# Designing an antibody Fv against a thiamine pyrophosphate enzyme domain protein

The target is a thiamine pyrophosphate enzyme TPP-binding domain-containing protein from a Gammaproteobacteria bacterium.

Target sequence: MAAALQGAPEYVVCVDNKGYSASLELHKIYRSVPDVDAARDGDLRVVDESGEDYLFPSRMFEAINVPKRVHSAFQRAASL

Starting binder, numbered sequentially along each chain: VH: QVQLQQPGAELVKPGASVKLSCKASGYTFIYLRINWVKQRPGQGLEWIGNILPIFGSTHYNEKFKNKATLTVDTSSSTAYMQLSSLTSDDSAVYYCANLNGSRDYWGQGTLVTVSA VL: DIVMTQAAPSVPVTPGESVSISCRSSKSSPQNGRKLLFYWFLQRPGQSPQLLIYRVSRRASGVPDRFSGSGSGTAFTLRISRVEAEDVGVYYCLQRHKGQYTFGAGTKLELK

This is the structural model for those sequences.
Amino acid sequence: MAAALQGAPEYVVCVDNKGYSASLELHKIYRSVPDVDAARDGDLRVVDESGEDYLFPSRMFEAINVPKRVHSAFQRAASL
Amino acid sequence: QVQLQQPGAELVKPGASVKLSCKASGYTFIYLRINWVKQRPGQGLEWIGNILPIFGSTHYNEKFKNKATLTVDTSSSTAYMQLSSLTSDDSAVYYCANLNGSRDYWGQGTLVTVSA
Amino acid sequence: DIVMTQAAPSVPVTPGESVSISCRSSKSSPQNGRKLLFYWFLQRPGQSPQLLIYRVSRRASGVPDRFSGSGSGTAFTLRISRVEAEDVGVYYCLQRHKGQYTFGAGTKLELK
């Protein structure tokens, strides 16, 4: 098993959603999922407002670190 | 090497349930969405639903919403699909697959035969 | 419900020939900046499907450059130049729309 915990940012904030308002809410925090092939293309794999993961230009986002409580809240929401 | 291992066959009776497994190896299981696809003999591909293991979040084809239940066990890197109230229409090959951009990985499929 | 139409159920070809396979969606998938909305797959006899094209026009890893995809909105085309024996099988399009995945019925490529 290749259980890498490092890589692409785990959380990003949407800093540009022009033309994307059905998928991304400006200044909202989203989870990103590592995707090396996407990264080569300048894209980031993000779980958007639909709850599905898609590729978006990385320029739409800025990586952030979240407090443990925020991380835990995202994990609890996924369990529902 | 990425692998999605599925059992080759399941023989089940009408009205019963079956739980199909898809054991993943060679990649970080929780990061890739697992799709389930049905193919009846001599027929095309039909999407059932998917699950993203890191969140456990699911999407279903409306046709299968009351037929299939998708779950994961992250500790064993295994995805499951339970099919309930089986009828002859459920006899098919069922694939699990990652559809992740530039690469895909497919299991070899499980042949489910519903027979009295 | 979305319907993906592949009008030709089969296409006979001669080795070395070029062929195009069409797929039409009953409803365009909202772009909204999303990528990974449209794919092409090949299923060879007795095998699992394999990805050929993603993002309408990008070749998947290991797919020869004789395969190319194009299209937009509701109309999509897979082109295979210089068809080889290994290209025999059924070609499926797939569209993602609001969390739903819909396959076309398939187009069988047969060599003569």
């Amino acid at each position: 098993m290749a259980a890498a915990l490092q890589g692409a940012p785990e959380y990003v904030v949407c800093v540009d959603n022009k033309g994307y308002s059905a998928s991304l809410e400006l200044h909202k925090i989203y989870r990103s999922v590592p995707d090396v092939d996407a990264a080569r293309d300048g894209d980031l794999r993000v779980v958007d407002e639909s709850g599905e993961d898609y590729l978006f230009p990385s320029r739409m986002f800025e990586a952030i670190n979240v407090p443990k409580r925020v991380h835990s809240a995202f994990q609890r929401a996924a369990s529902l | 090497q990425v692998q999605l291992q599925q059992p080759g066959a399941e023989l089940v009776k009408p009205g019963a349930s079956v739980k199909l497994s898809c054991k993943a190896s060679g990649y970080t299981f929780i990061y890739l969405r697992i799709n389930w696809v049905k193919q009846r003999p001599g027929q095309g591909l039909e999407w059932i639903g998917n699950i993203l293991p890191i969140f456990g979040s699911t999407h279903y084809n409306e046709k299968f919403k009351n037929k299939a239940t998708l779950t994961v066990d992250t500790s064993s890197s295994t995805a499951y699909m339970q099919l309930s109230s089986l009828t002859s229409d459920d006899s098919a090959v069922y694939y699990c697959a990652n559809l992740n951009g530039s690469r895909d990985y497919w299991g070899q499929g499980t042949l489910v035969t519903v027979s009295a | 419900d979305i319907v993906m139409t592949q009008a030709a159920p089969s296409v006979p070809v001669t080795p070395g020939e070029s062929v195009s396979i069409s797929c039409r969606s009953s409803k365009s998938s909202p772009q909204n900046g999303r990528k990974l909305l449209f794919y092409w797959f090949l299923q060879r006899p007795g095998q699992s499907p394999q990805l050929l094209i993603y993002r309408v026009s990008r070749r998947a890893s290991g797919v020869p450059d004789r395969f190319s995809g194009s299209g937009s909105g509701t109309a999509f085309t897979l082109r295979i130049s210089r068809v080889e024996a290994e290209d025999v099988g059924v070609y499926y399009c797939l569209q993602r729309h609001k969390g739903q995945y819909t396959f076309g019925a398939g187009t069988k490529l047969e060599l003569k």

Every structure and binding outcome here is computed, and none has been measured.

## Loops facing the target's acidic residues

Do VL Lys35→Trp, Arg96→Leu and Gly99→Asp bring stronger predicted binding than the starting baseline?

Prediction: No, binding weakens. VL Lys35 originally forms a salt bridge with target Asp43, and VL Arg96 with Glu52. The variant has no reliable pose. Removing positive charges and adding a negative one probably suits this acidic surface poorly, though no single replacement can be blamed.

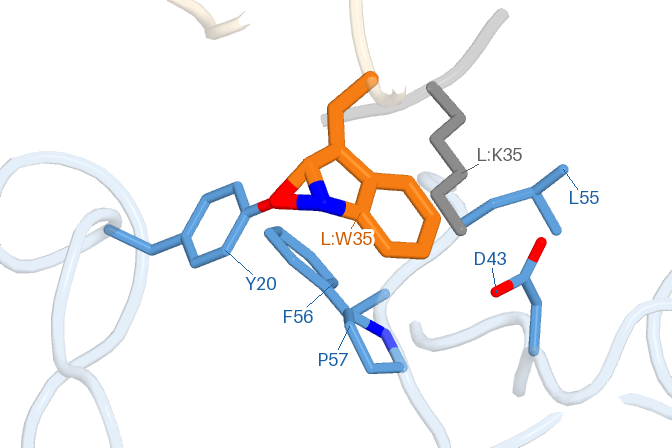
VL Lys35→Trp near target Asp43 and Leu55, with the old side chain gray, the new one orange and target residues blue. Throughout, dashed lines are the polar contacts of just the one model drawn; the text counts only contacts that most of the models share.

Does the VH Asn100→Gln variant lose modelled affinity?

Prediction: Yes, affinity is lost. VH Asn100 makes a backbone hydrogen bond to target Arg45. The glutamine variant cannot be placed with confidence, so the cause is unclear.

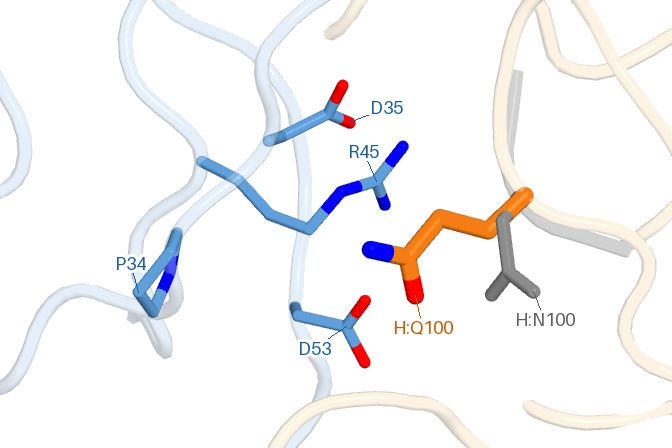
VH Asn100→Gln near target Asp35, Arg45 and Asp53.

Will VL Asn32→Gly, Gly33→Ile and Tyr101→Arg let the modelled binder engage more strongly?

Prediction: Yes, far more strongly, and this becomes the baseline. VL Ile33 rests against target Phe56, which glycine only grazed, and VL Arg101 turns a faint contact with target Glu52 into a salt bridge. VL Gly32 gives up contacts with target Ala22 and Ser23, and VL Arg34 leaves Phe56. Hydrophobic packing and charge pairing plausibly outweigh those losses.

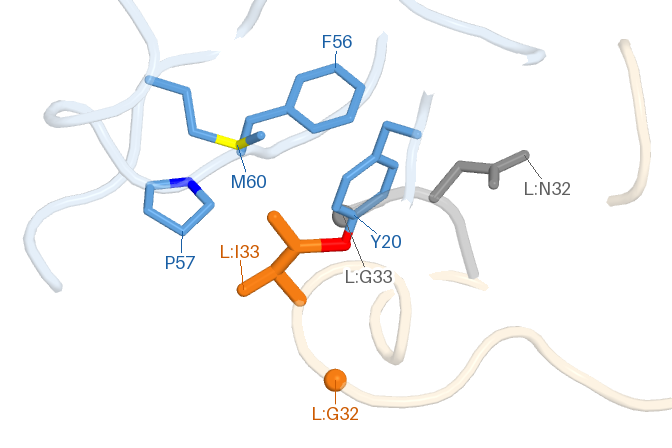
VL Gly33→Ile and Asn32→Gly near target Tyr20 and Phe56, with the old binder overlaid on the new pose.

## CDR-L1 and the aromatic patch

Does VL Ile33→Leu make the modelled binder stickier?

Prediction: No, less sticky. Leucine fails to keep isoleucine's contact with target Phe56, and the salt bridge from VL Arg55 to target Asp41 also goes. Both side chains are hydrophobic, so shape seems to matter.

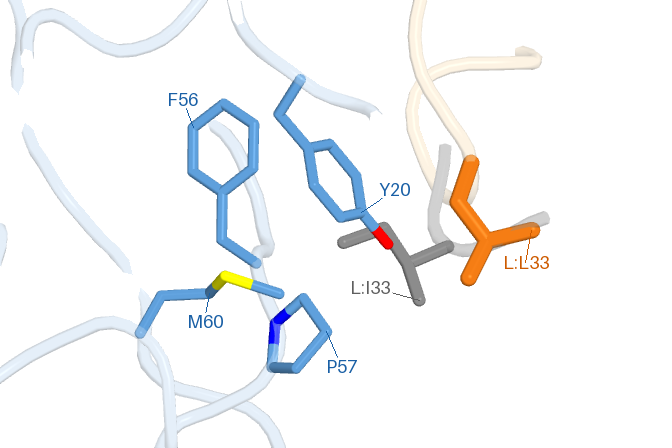
VL Ile33→Leu near target Tyr20 and Phe56.

Does VL Leu36→Asn bring stronger predicted binding than the baseline?

Prediction: No, binding weakens. Leucine lies against target Tyr54 and Leu55, while asparagine holds no lasting contact. A short polar side chain probably covers this strand poorly.

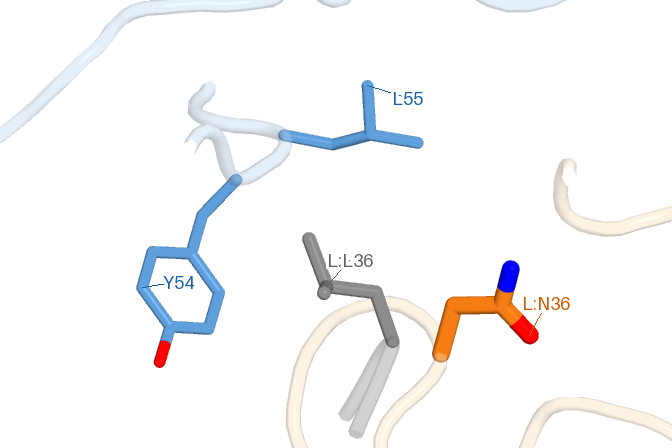
VL Leu36→Asn near target Tyr54 and Leu55.

Does the VL Arg34→Ala variant lose computed affinity?

Prediction: Yes, affinity is lost. Neither residue touches the target steadily, but the pose moves: VH Ser102 loses its hydrogen bond to target Asp37, and VH Arg103 approaches the like-charged target Arg40. The effect appears indirect.

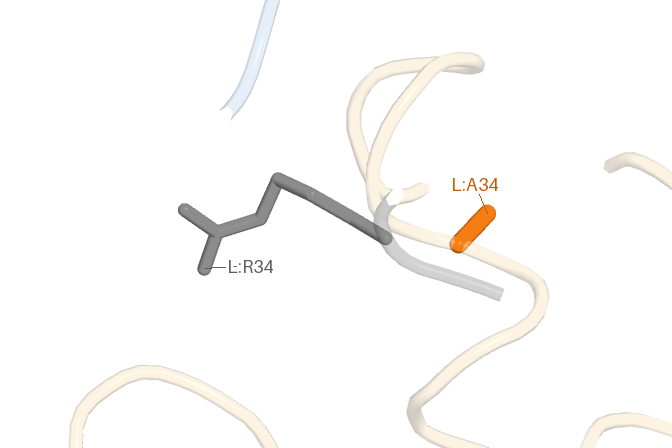
VL Arg34→Ala, with the old binder overlaid on the new pose and no target residue close enough to draw.

## CDR-H3 and CDR-H2

Will VH Asn100→His let the modelled binder engage more strongly?

Prediction: No, less strongly. In this baseline asparagine only brushes target Asp35, Arg45 and Asp53, and histidine is similarly loose beside Asp35 and Asp37. The binder shifts, losing a hydrogen bond to Asp37 and a salt bridge to Asp41, perhaps to accommodate the ring.

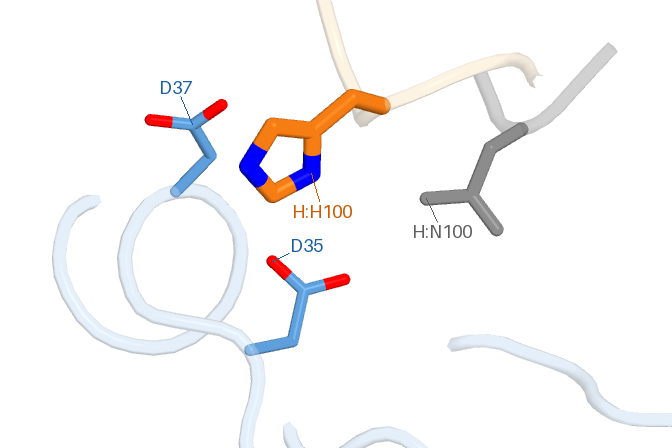
VH Asn100→His near target Asp35 and Asp37, with the old binder overlaid on the new pose.

Does VH Ser102→Ala make the modelled binder stickier?

Prediction: No, less sticky. Alanine lacks the hydroxyl that bonds to target Asp37. VL Arg55 and Arg58 also lose their salt bridges to target Asp41, suggesting that serine helps seat the binder against this helix.

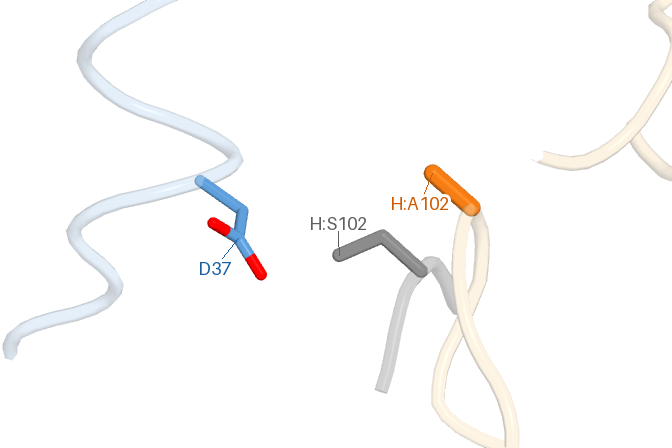
VH Ser102→Ala near target Asp37.

Do VH Phe55→Ile, Asn100→Gln and Arg103→Gly bring stronger predicted binding?

Prediction: No; binding roughly matches the baseline, which stays. VH Ile55 keeps target Arg31 and Ala78 but loses Val47, and VH Gly103 gives up the salt bridge to target Asp37. Gains may compensate: VH Gln100 leans on target Arg45, and VL Arg34 pairs with target Asp43. Glutamine alone was unfavorable in the starting design, so its effect may depend on context.

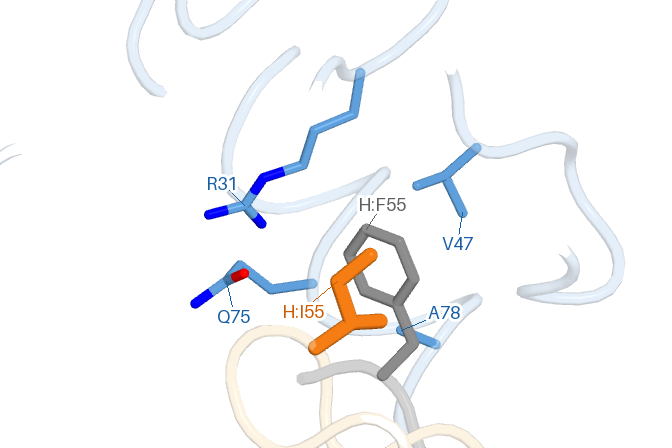
VH Phe55→Ile near target Arg31, Val47 and Ala78.

## Around the target strand from Gly51 to Phe56

Does the VL Arg34→His variant lose computed affinity?

Prediction: Yes, affinity is lost. Histidine meets target Tyr20, where arginine has no stable partner, so the contacts do not explain the result. Arginine's charge may help at a distance.

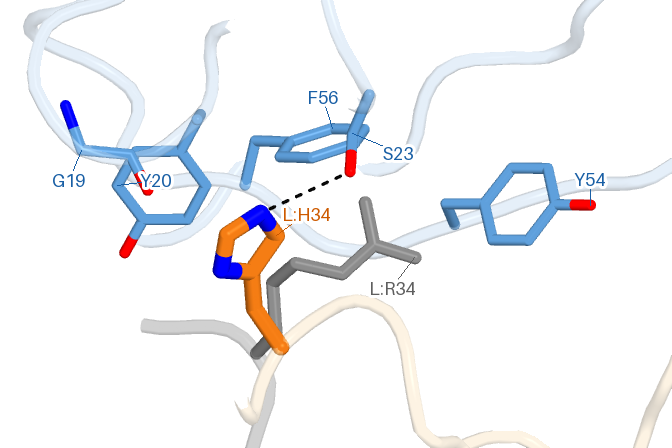
VL Arg34→His near target Tyr20, Tyr54 and Phe56.

Will VL Ile33→Thr, Arg34→Phe and Arg58→Asn let the modelled binder engage more strongly?

Prediction: No, far less strongly. VL Ile33's packing against target Phe56 and VL Arg58's salt bridge to target Asp41 both disappear. None of the new residues finds a steady partner, and the pose changes. The hydrophobic and electrostatic losses probably add up.

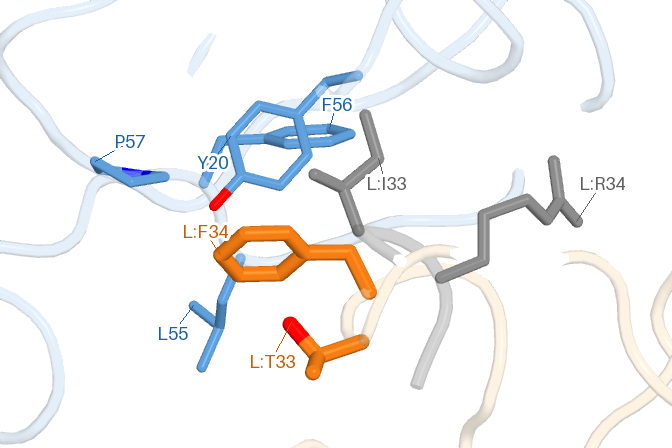
VL Ile33→Thr and Arg34→Phe near target Tyr20 and Phe56, with the old binder overlaid on the new pose.

Do VH Arg33→Lys, VL Leu36→Glu and VL Gly99→Asp make the modelled binder stickier?

Prediction: No, far less sticky. VH Lys33 keeps the salt bridges to target Glu52 and Asp53 but loses the hydrogen bond to Gly51's backbone. VL Glu36 trades packing against target Tyr54 for bonds to Arg45 and Leu55's backbone. VL Asp99 sits by target Glu52, where repulsion is plausible, but the three effects cannot be separated.

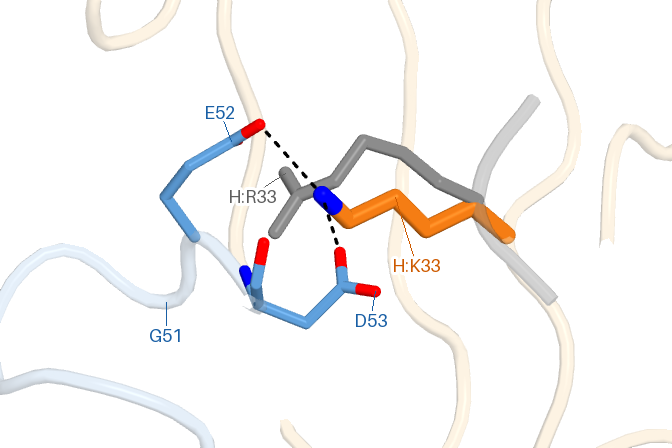
VH Arg33→Lys near target Gly51, Glu52 and Asp53.

## Target backbone beside CDR-H2 and CDR-L1

Does VH Phe55→Tyr bring stronger predicted binding than the baseline?

Prediction: Yes, stronger binding results, and the replacement is carried forward. The ring still lies against target Arg31 and Val47, exchanges Ala78 for Val33, and gains a hydrogen bond to Ser32's backbone. Tyrosine's hydroxyl likely adds a polar anchor while the ring preserves packing.

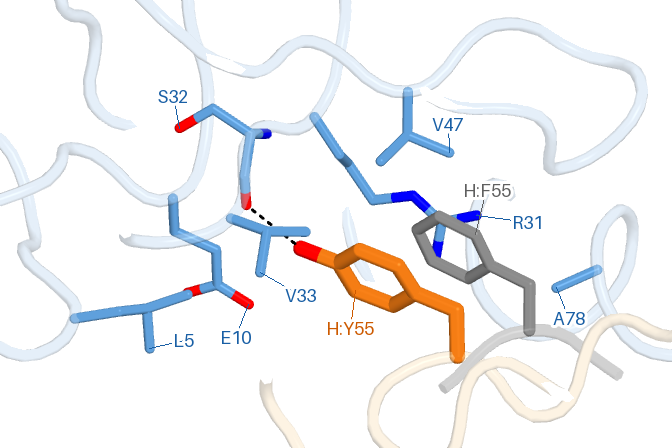
VH Phe55→Tyr near target Arg31, Ser32, Val33 and Val47.

Does the VL Leu36→Gln variant lose computed affinity?

Prediction: No, it gains affinity and becomes the baseline. By this stage leucine has no persistent contact. Glutamine settles against target Tyr54 and Leu55 and bonds to Leu55's backbone, although VL Arg55 lets go of target Asp41. Being longer than asparagine, it may reach the strand better, and without glutamate's charge.

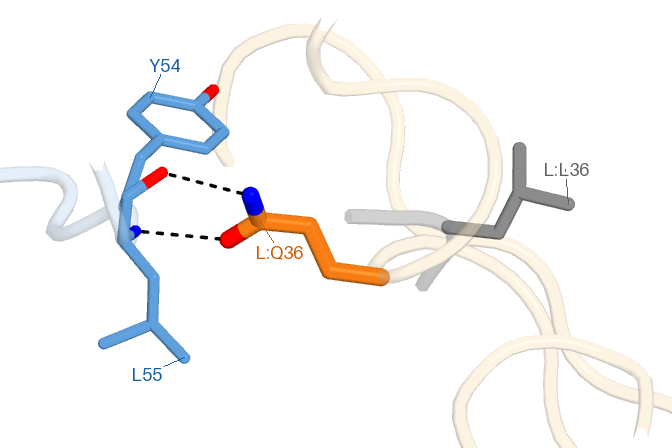
VL Leu36→Gln near target Tyr54 and Leu55.

## CDR-L3 and CDR-H1

Will VL Arg101→Asn let the modelled binder engage more strongly?

Prediction: No, far less strongly. Short, neutral asparagine loses the salt bridge to target Glu52 and makes nothing in its place. This lone replacement suggests that arginine contributed substantially to the earlier three-replacement gain.

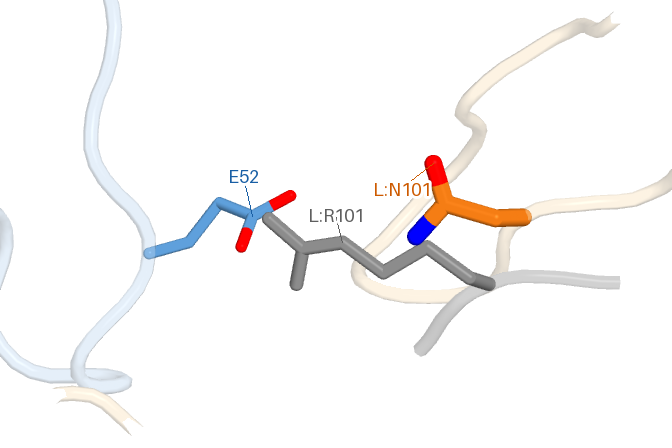
VL Arg101→Asn near target Glu52.

Does VH Ile30→Ala make the modelled binder stickier?

Prediction: No, about equally sticky, so the baseline keeps isoleucine. Neither side chain holds a target contact, which probably explains the tolerance.

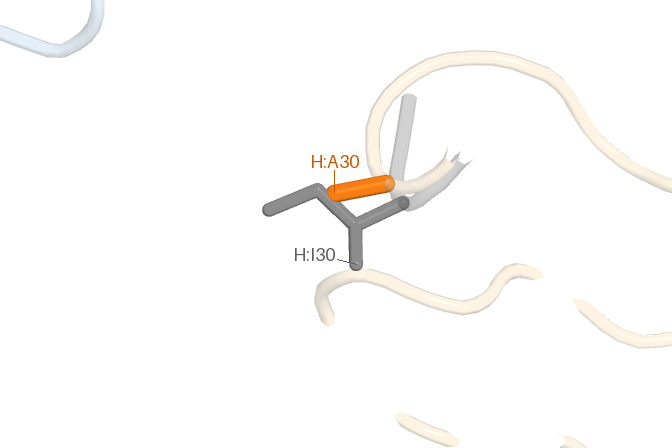
VH Ile30→Ala, with no target residue close enough to draw.

Does VH Arg33→Asn bring stronger predicted binding than the baseline?

Prediction: No, binding weakens. Arginine bonds to the backbone of target Gly51 and forms a salt bridge with Asp53. Asparagine manages only a hydrogen bond to Asp53, suggesting that both reach and charge count.

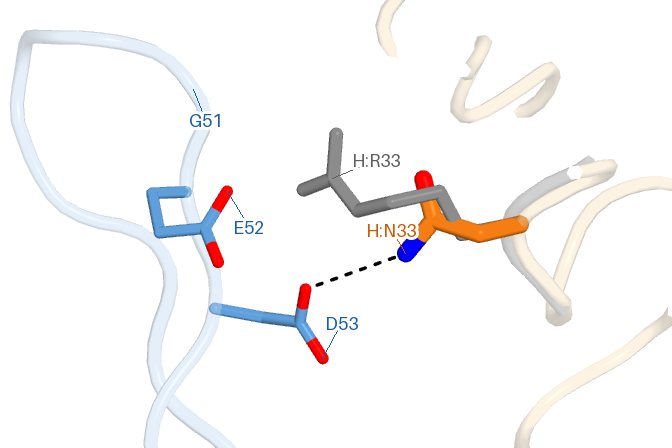
VH Arg33→Asn near target Gly51, Glu52 and Asp53.

## The whole interface

The best design carries VH Phe55→Tyr with VL Asn32→Gly, Gly33→Ile, Leu36→Gln and Tyr101→Arg. It is predicted to bind far better than the start, with a confidently modelled interface.

Final sequence: VH: QVQLQQPGAELVKPGASVKLSCKASGYTFIYLRINWVKQRPGQGLEWIGNILPIYGSTHYNEKFKNKATLTVDTSSSTAYMQLSSLTSDDSAVYYCANLNGSRDYWGQGTLVTVSA VL: DIVMTQAAPSVPVTPGESVSISCRSSKSSPQGIRKQLFYWFLQRPGQSPQLLIYRVSRRASGVPDRFSGSGSGTAFTLRISRVEAEDVGVYYCLQRHKGQRTFGAGTKLELK

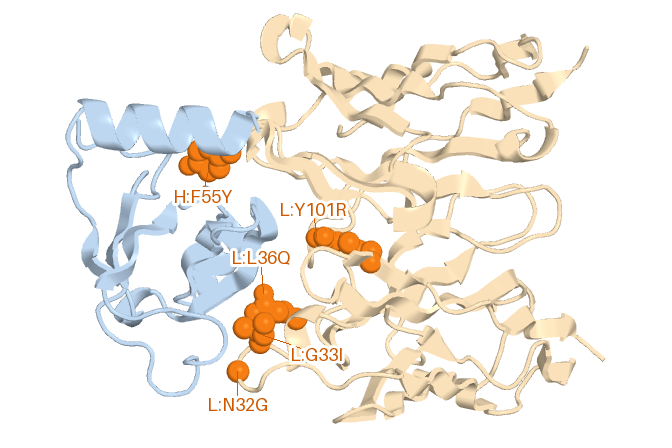
The final complex, with the target pale blue, the binder pale orange and side chains that differ from the start as orange spheres.

The predictions favor long, positive side chains facing the target's acidic strand: VL Arg101 at Glu52 and VH Arg33 at Asp53. VL Arg96 at target Glu52 and VL Arg58 at target Asp41 fit this pattern, though neither was changed alone. VH Ser102 supplies a useful hydroxyl to target Asp37.

They also favor isoleucine at VL 33 against target Tyr20, Tyr54 and Phe56, and side chains that pack while bonding to target backbone: VH Tyr55 at Ser32 and VL Gln36 at Leu55.

They argue against leucine at VL 33, asparagine at VL 36, enlarging VH Asn100 on its own, and replacing VL Arg34, despite its lack of steady contacts. More tentatively, they discourage adding negative charge near target Glu52.